Q: What is the starting design, and how does it sit on its target?

A: The target is a plasmid stabilization protein from an unclassified Chloroflexota bacterium: MSGGRYRVELAPAAQRQLRKLPPGVAAGLRGPILALALEPRPPGATKLETSDFWRIRIGDIRVIYAIDDADAIVIVLRVARRSESTYRRVP

The starting design is a 74-residue minibinder: NFWDLYKEMKKSKLFKEIFNDLKKVKNEKDAKKKFKETYKELKKTFPSSLLALIFFIALLEEYFGDDEFFDDEE

Predicted structure:
Amino acid sequence: MSGGRYRVELAPAAQRQLRKLPPGVAAGLRGPILALALEPRPPGATKLETSDFWRIRIGDIRVIYAIDDADAIVIVLRVARRSESTYRRVP
Amino acid sequence: NFWDLYKEMKKSKLFKEIFNDLKKVKNEKDAKKKFKETYKELKKTFPSSLLALIFFIALLEEYFGDDEFFDDEE
């Protein structure tokens, strides 16, 4: 079965972003992020244009991560609210 | 370990050369395109996909920091 466990690592930006989130929000993300170790392509995961990169949404938060099947590793790159870049521009 | 390799890659001559080339790009759209092209080349250059991925993540972190590379998220 393709069910070997993946190791989940957090890139520096993802670690910083988790620390900036309200503690209750950050706590709510831990379960879904750790679940990627068992199923790196869960229902609702979106494959991004850049190969090997994926996105899941957990409420208002998007999680950007990469999958390397050969070494069974998931690297989380971003953990942020999806509207932040749009918000910076006010017409 | 994994993040020790990340740190060593950032000190390498190859990293500095590639990063300096990326910095020559004047606008965000062209930079993102150049990053995607660079990742394809890294996958051909490194002996493993994980090494290429770590190297690419190091480039993204150095160039964008907390800024968004993946802006097609809507």

All structures and binding effects here are computed, not measured. The binder's fourth helix lays L50, L53, F56 and I57 across a patch including target F53, I73, I75 and L77. Its first helix sits by target P12, its third by target D52, and its acidic tail runs past several target arginines.

Q: Rank K36Q/K43E against the parent sequence, the best design so far: which binds more strongly?

A: Neither; they are predicted to be equivalent. The binder loses its salt bridges to target E49 and D52, and its E43 puts like charge near D52. Those bridges seem dispensable, and the parent sequence stays.

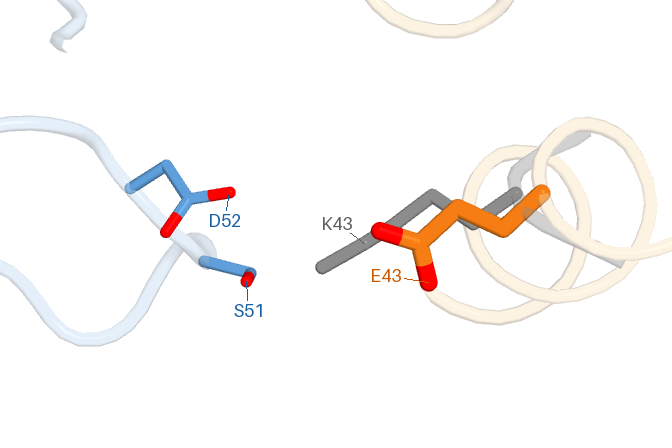
K43E beside target S51 and D52, with the old side chain gray, the new one orange and target residues blue. The close-ups each come from a single predicted structure, whose polar contacts are dashed; the description keeps to bonds found in a majority of the models.

Q: Does W3E/Y6R damage binding?

A: It doesn't; predicted binding is stable. Binder W3 hydrogen-bonds to target E9, and both rings rest on target P12, which their replacements only graze. The contacts don't explain this tolerance.

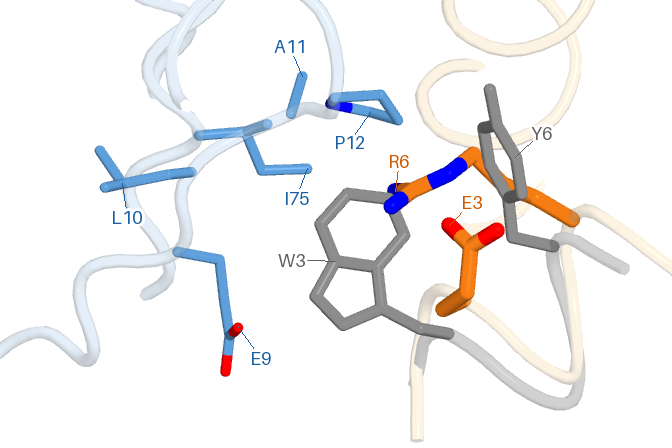
W3E/Y6R near target E9, A11 and P12.

Q: F64W/E73V: keep or toss?

A: Either; modelled binding is unaffected, so the parent sequence stays. Both rings at binder position 64 merely brush target R78, and the valine gives up a backbone hydrogen bond to target R55, apparently at little cost.

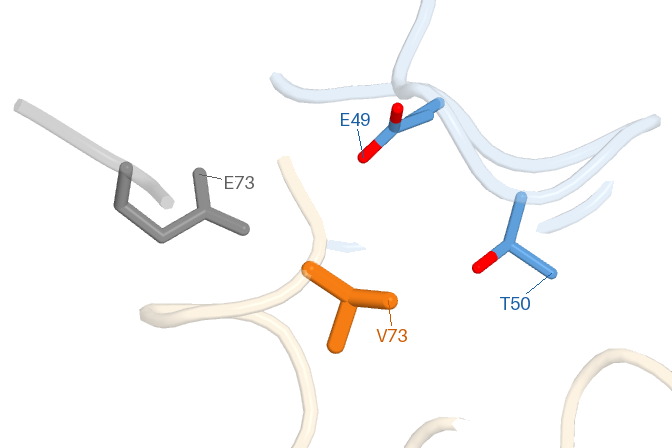
E73V near target E49 and T50, with the old binder laid onto the new pose.

Q: What happens if we go with E61D/E68D?

A: Predicted binding is roughly unchanged. The shorter binder D61 stops packing on target P12 and A13 but still pairs with R16. Binder D68 loses the salt bridge to target R62.

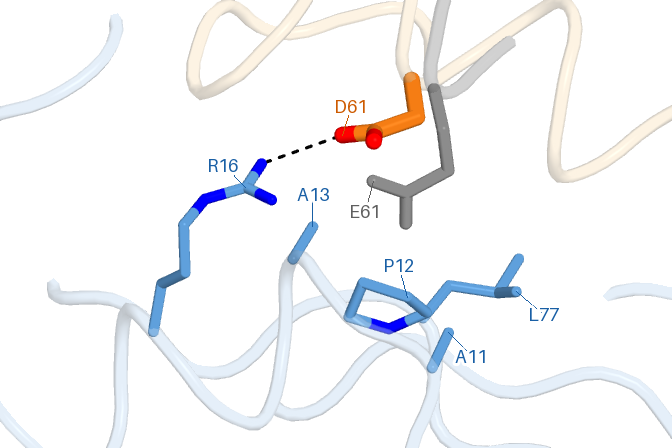
E61D near target P12, A13 and R16.

Q: So if I introduce N1S/D71P, does binding go down?

A: No, it is predicted to go up, and this mutant becomes the parent sequence. Neither position holds a steady target contact before or after. Proline may restrict the tail usefully, but the contacts give no clear explanation.

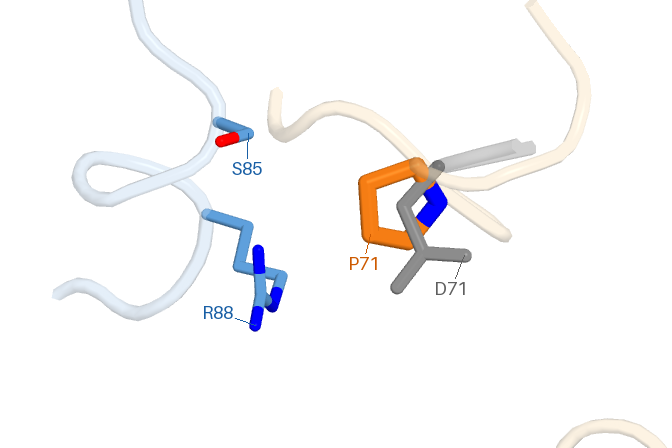
D71P with target S85 and R88.

Q: Does Y39T/E68Y retain, exceed or fall short of the parent sequence's binding?

A: It falls far short in the prediction. Binder Y39 packs against and hydrogen-bonds to target D52, while threonine makes no steady contact. Binder Y68 forfeits the bridge to target R62. Since E68D loses that bridge harmlessly, the missing Y39 or the added bulk at 68 seems likelier to blame.

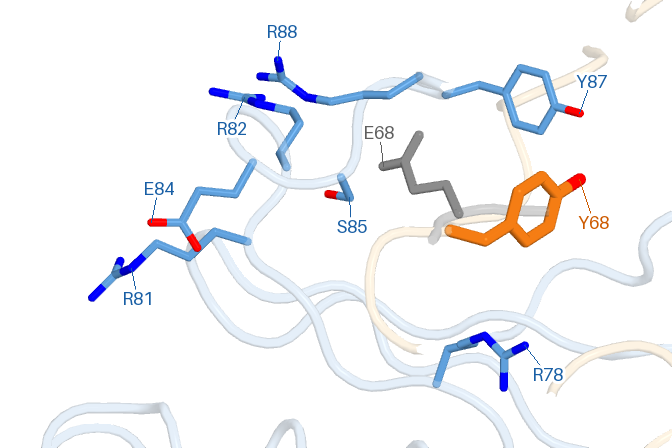
E68Y near target R78, S85 and Y87.

Q: Which binds more strongly, E68G/D72G or the parent sequence?

A: The mutant is predicted to be stronger, and both substitutions carry forward. Binder G68 trades its salt bridge for backbone hydrogen bonds to target R62, R78 and S85. Binder G72 lightly touches target L48 and E49, where the aspartate had no steady partner. Glycine's flexibility may let the tail settle closer, though neither substitution can be credited alone.

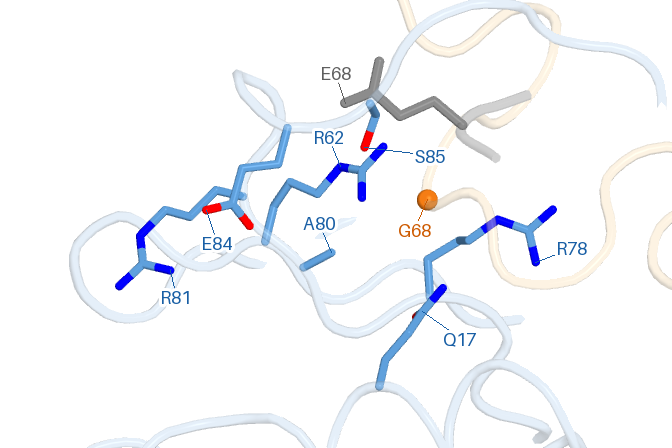
E68G near target R62, R78 and S85.

Q: Assess whether L60I/D67E damages binding.

A: It does; predicted binding suffers badly. Binder position 60 is marginal with either residue. Binder D67 has a backbone hydrogen bond to target R78 and a salt bridge to R88, and glutamate keeps neither. Its extra length may misalign the tail.

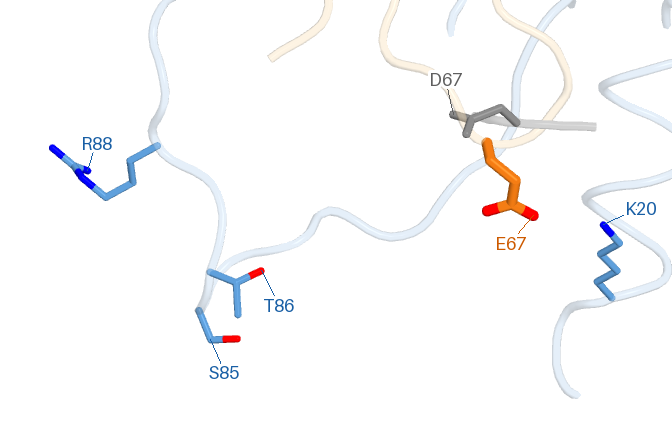
D67E near target T86 and R88.

Q: Is S49Y/D67E one to keep or toss?

A: Toss; modelled binding worsens. This time binder E67 reaches target R88 but again loses the bond to R78. Binder Y49 packs on target D52 and D68, at the expense of the hydrogen bonds that binder S49 and L50 make to D68.

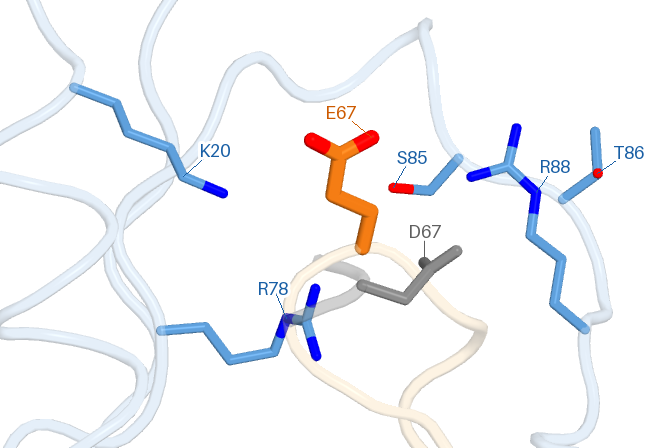
D67E near target R78 and R88.

Q: What does E61Q/F70N do to binding?

A: It gets weaker in the model. The neutral binder Q61 cannot form the glutamate's salt bridges to target R16 and R78. Binder F70 packs on target L48, F53 and I64, a greasy surface that the polar asparagine leaves for R78. Either loss could be responsible.

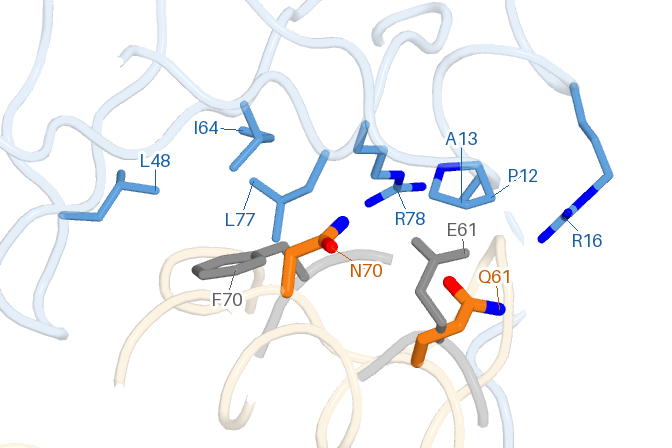
E61Q/F70N with target R16, L48, I64 and R78.

Q: If I introduce F69V/E74P, does binding drop?

A: Yes, it is predicted to drop. Binder F69 lies against target T86 and Y87 while its backbone bonds to R78; the smaller valine only skims S85. The proline also removes a salt bridge to target R82.

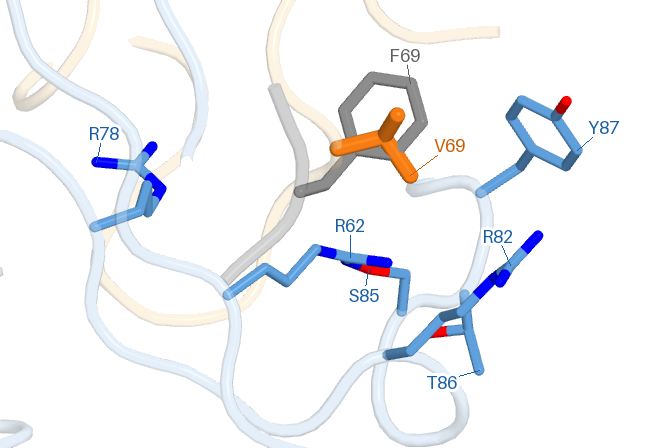
F69V near target R78, T86 and Y87.

Q: Determine whether Y39F/F69L matches, exceeds or falls short of the parent sequence.

A: Its predicted binding falls far short. Without the hydroxyl, binder F39 loses the hydrogen bond to target D52 and the packing on T50 and F53. Binder L69 has no steady contact, which suggests that hydrophobicity alone is not enough there.

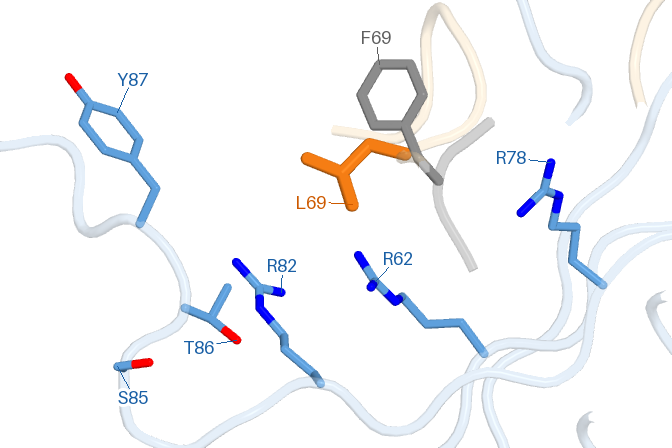
F69L near target T86 and Y87.

Q: Rank S49K/D66W against the parent sequence.

A: The parent sequence is predicted to bind much more strongly. Binder K49 gains a salt bridge to target D52 but loses the hydrogen bond to D68. Binder W66 packs on target A13, R16 and K20, giving up the aspartate's salt bridges to the latter two. That basic spot probably suits an acid better.

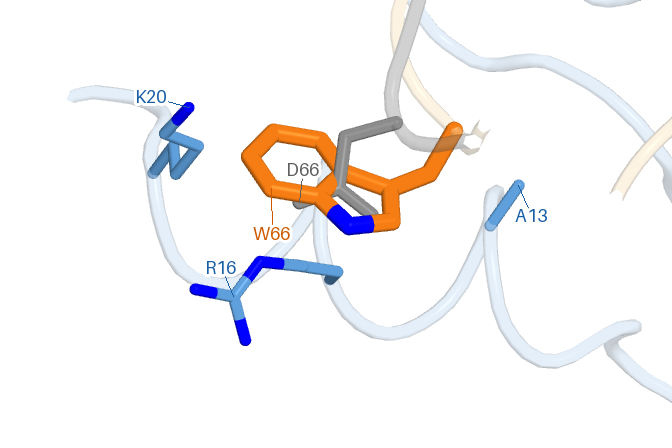
W66 replacing the binder's aspartate beside target A13, R16 and K20.

Q: Does L53F/E62D hurt binding?

A: It does, according to the prediction. Binder L53 nestles among target F53, A66 and I75. The larger ring also reaches target D52, I67 and D68, while binder S49 loses its bond to D68, hinting at crowding. Binder position 62 loses only a faint touch on target V90.

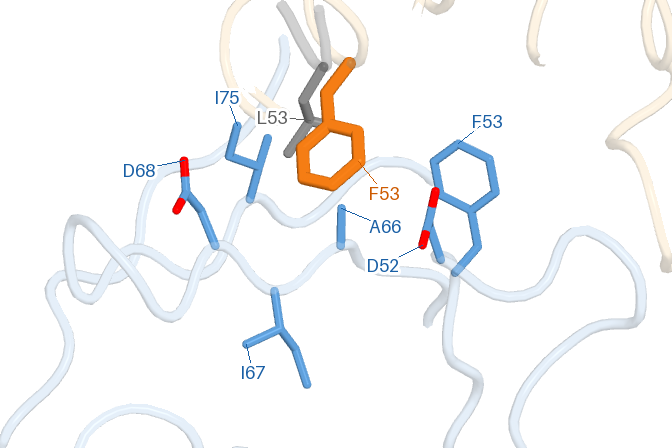
The binder's L53F among target F53, A66, D68 and I75.

Q: N27Y/F70D: keep or toss?

A: Toss; predicted binding worsens. Binder position 27 loses only a glancing contact with target Y87. Binder D70 still meets target I64 but leaves L48 and F53. As with asparagine, a small polar group seems poorly suited to that surface.

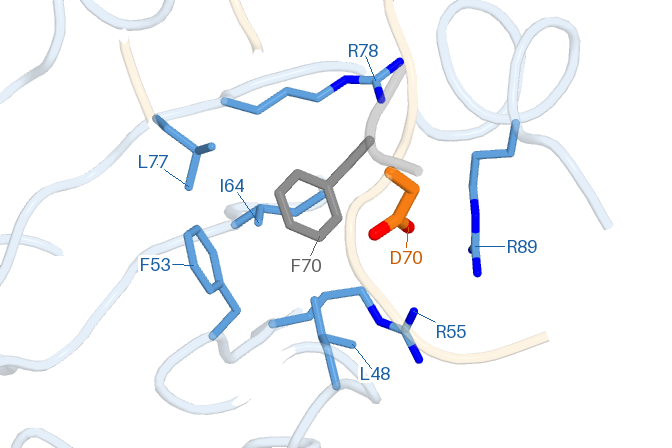
F70D near target L48, F53 and I64.

Q: What happens with F64W/E73V on the current parent sequence?

A: Modelled binding gets weaker, although the same pair is neutral in the starting design. Here binder E73 forms salt bridges with target R55, R62 and R82, and binder F64 packs on target Y87. The mutant loses all of these, so the rearranged interface probably has more at stake.

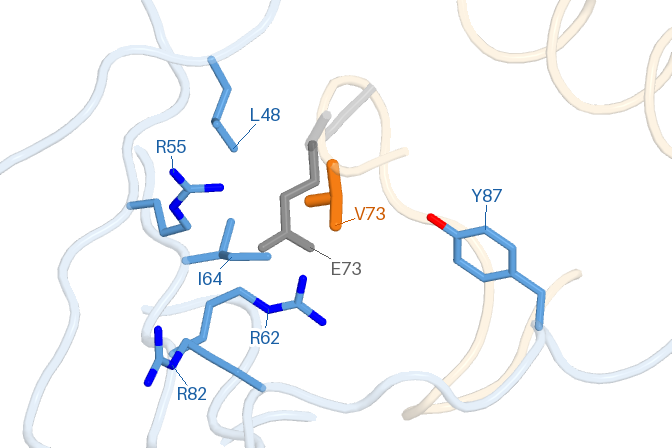
E73V near target R55, R62 and R82.

Q: So does binding go down with K36D/S49Y?

A: Yes, it drops in the prediction. Binder D36 packs on target T50, which the lysine only brushes. Binder Y49 again displaces the hydrogen bonds to target D68. Every mutant with a large residue at 49 fares worse, though each carries a second substitution.

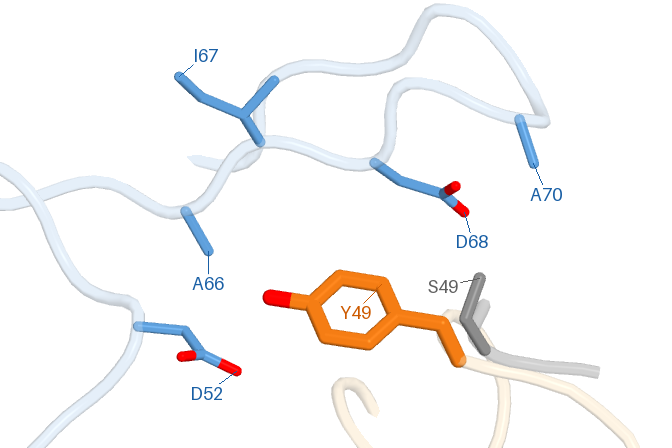
S49Y beside target D52 and D68.

Q: Does Y63H/F69Y retain, exceed or fall short of the parent sequence's binding?

A: It is predicted to retain it, and the parent sequence stays. Unlike valine or leucine, binder Y69 preserves the packing on target Y87 and the backbone bond to R78. Binder H63 loses its hold on target Y87, R89 and V90, so those contacts appear expendable.

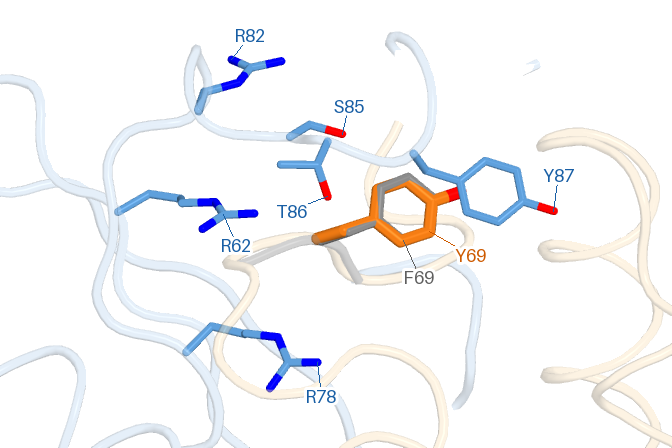
F69Y near target R78, T86 and Y87.

Q: Which design comes out best?

A: The one carrying N1S/E68G/D71P/D72G, which has a confidently modelled interface and is predicted to bind far better than the start: SFWDLYKEMKKSKLFKEIFNDLKKVKNEKDAKKKFKETYKELKKTFPSSLLALIFFIALLEEYFGDDGFFPGEE

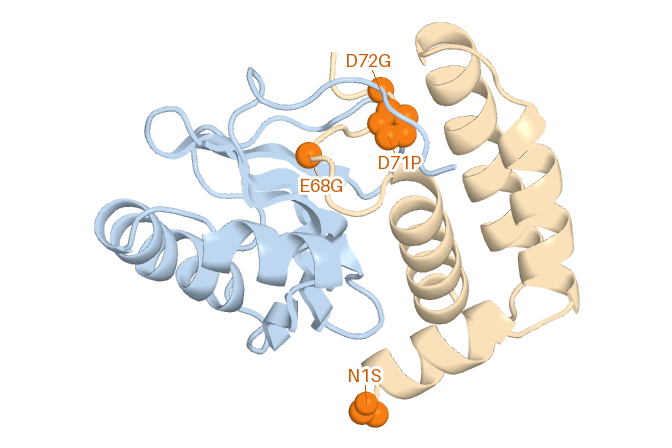
The final complex, with the target pale blue, the binder pale orange and the changed side chains as orange spheres.

Q: What does this target want from a binder?

A: The predictions favor aliphatic side chains at binder positions 50, 53 and 57 over the target's hydrophobic patch, with F56 alongside. Beside that patch, they favor tyrosine at 39 and a small hydrogen-bonding residue at 49, facing target D52 and D68.

Toward the tail, they favor acids at binder positions 61, 66, 67 and 73 against the target's basic residues, with aspartate at 67. Aromatic rings suit 69 and 70, and the G68, P71, G72 combination may help the backbone fit.

They disfavor bulk at binder positions 49, 53 and 68, aliphatic residues at 69 and small polar ones at 70. Because the substitutions come in pairs, each single-position preference remains an inference.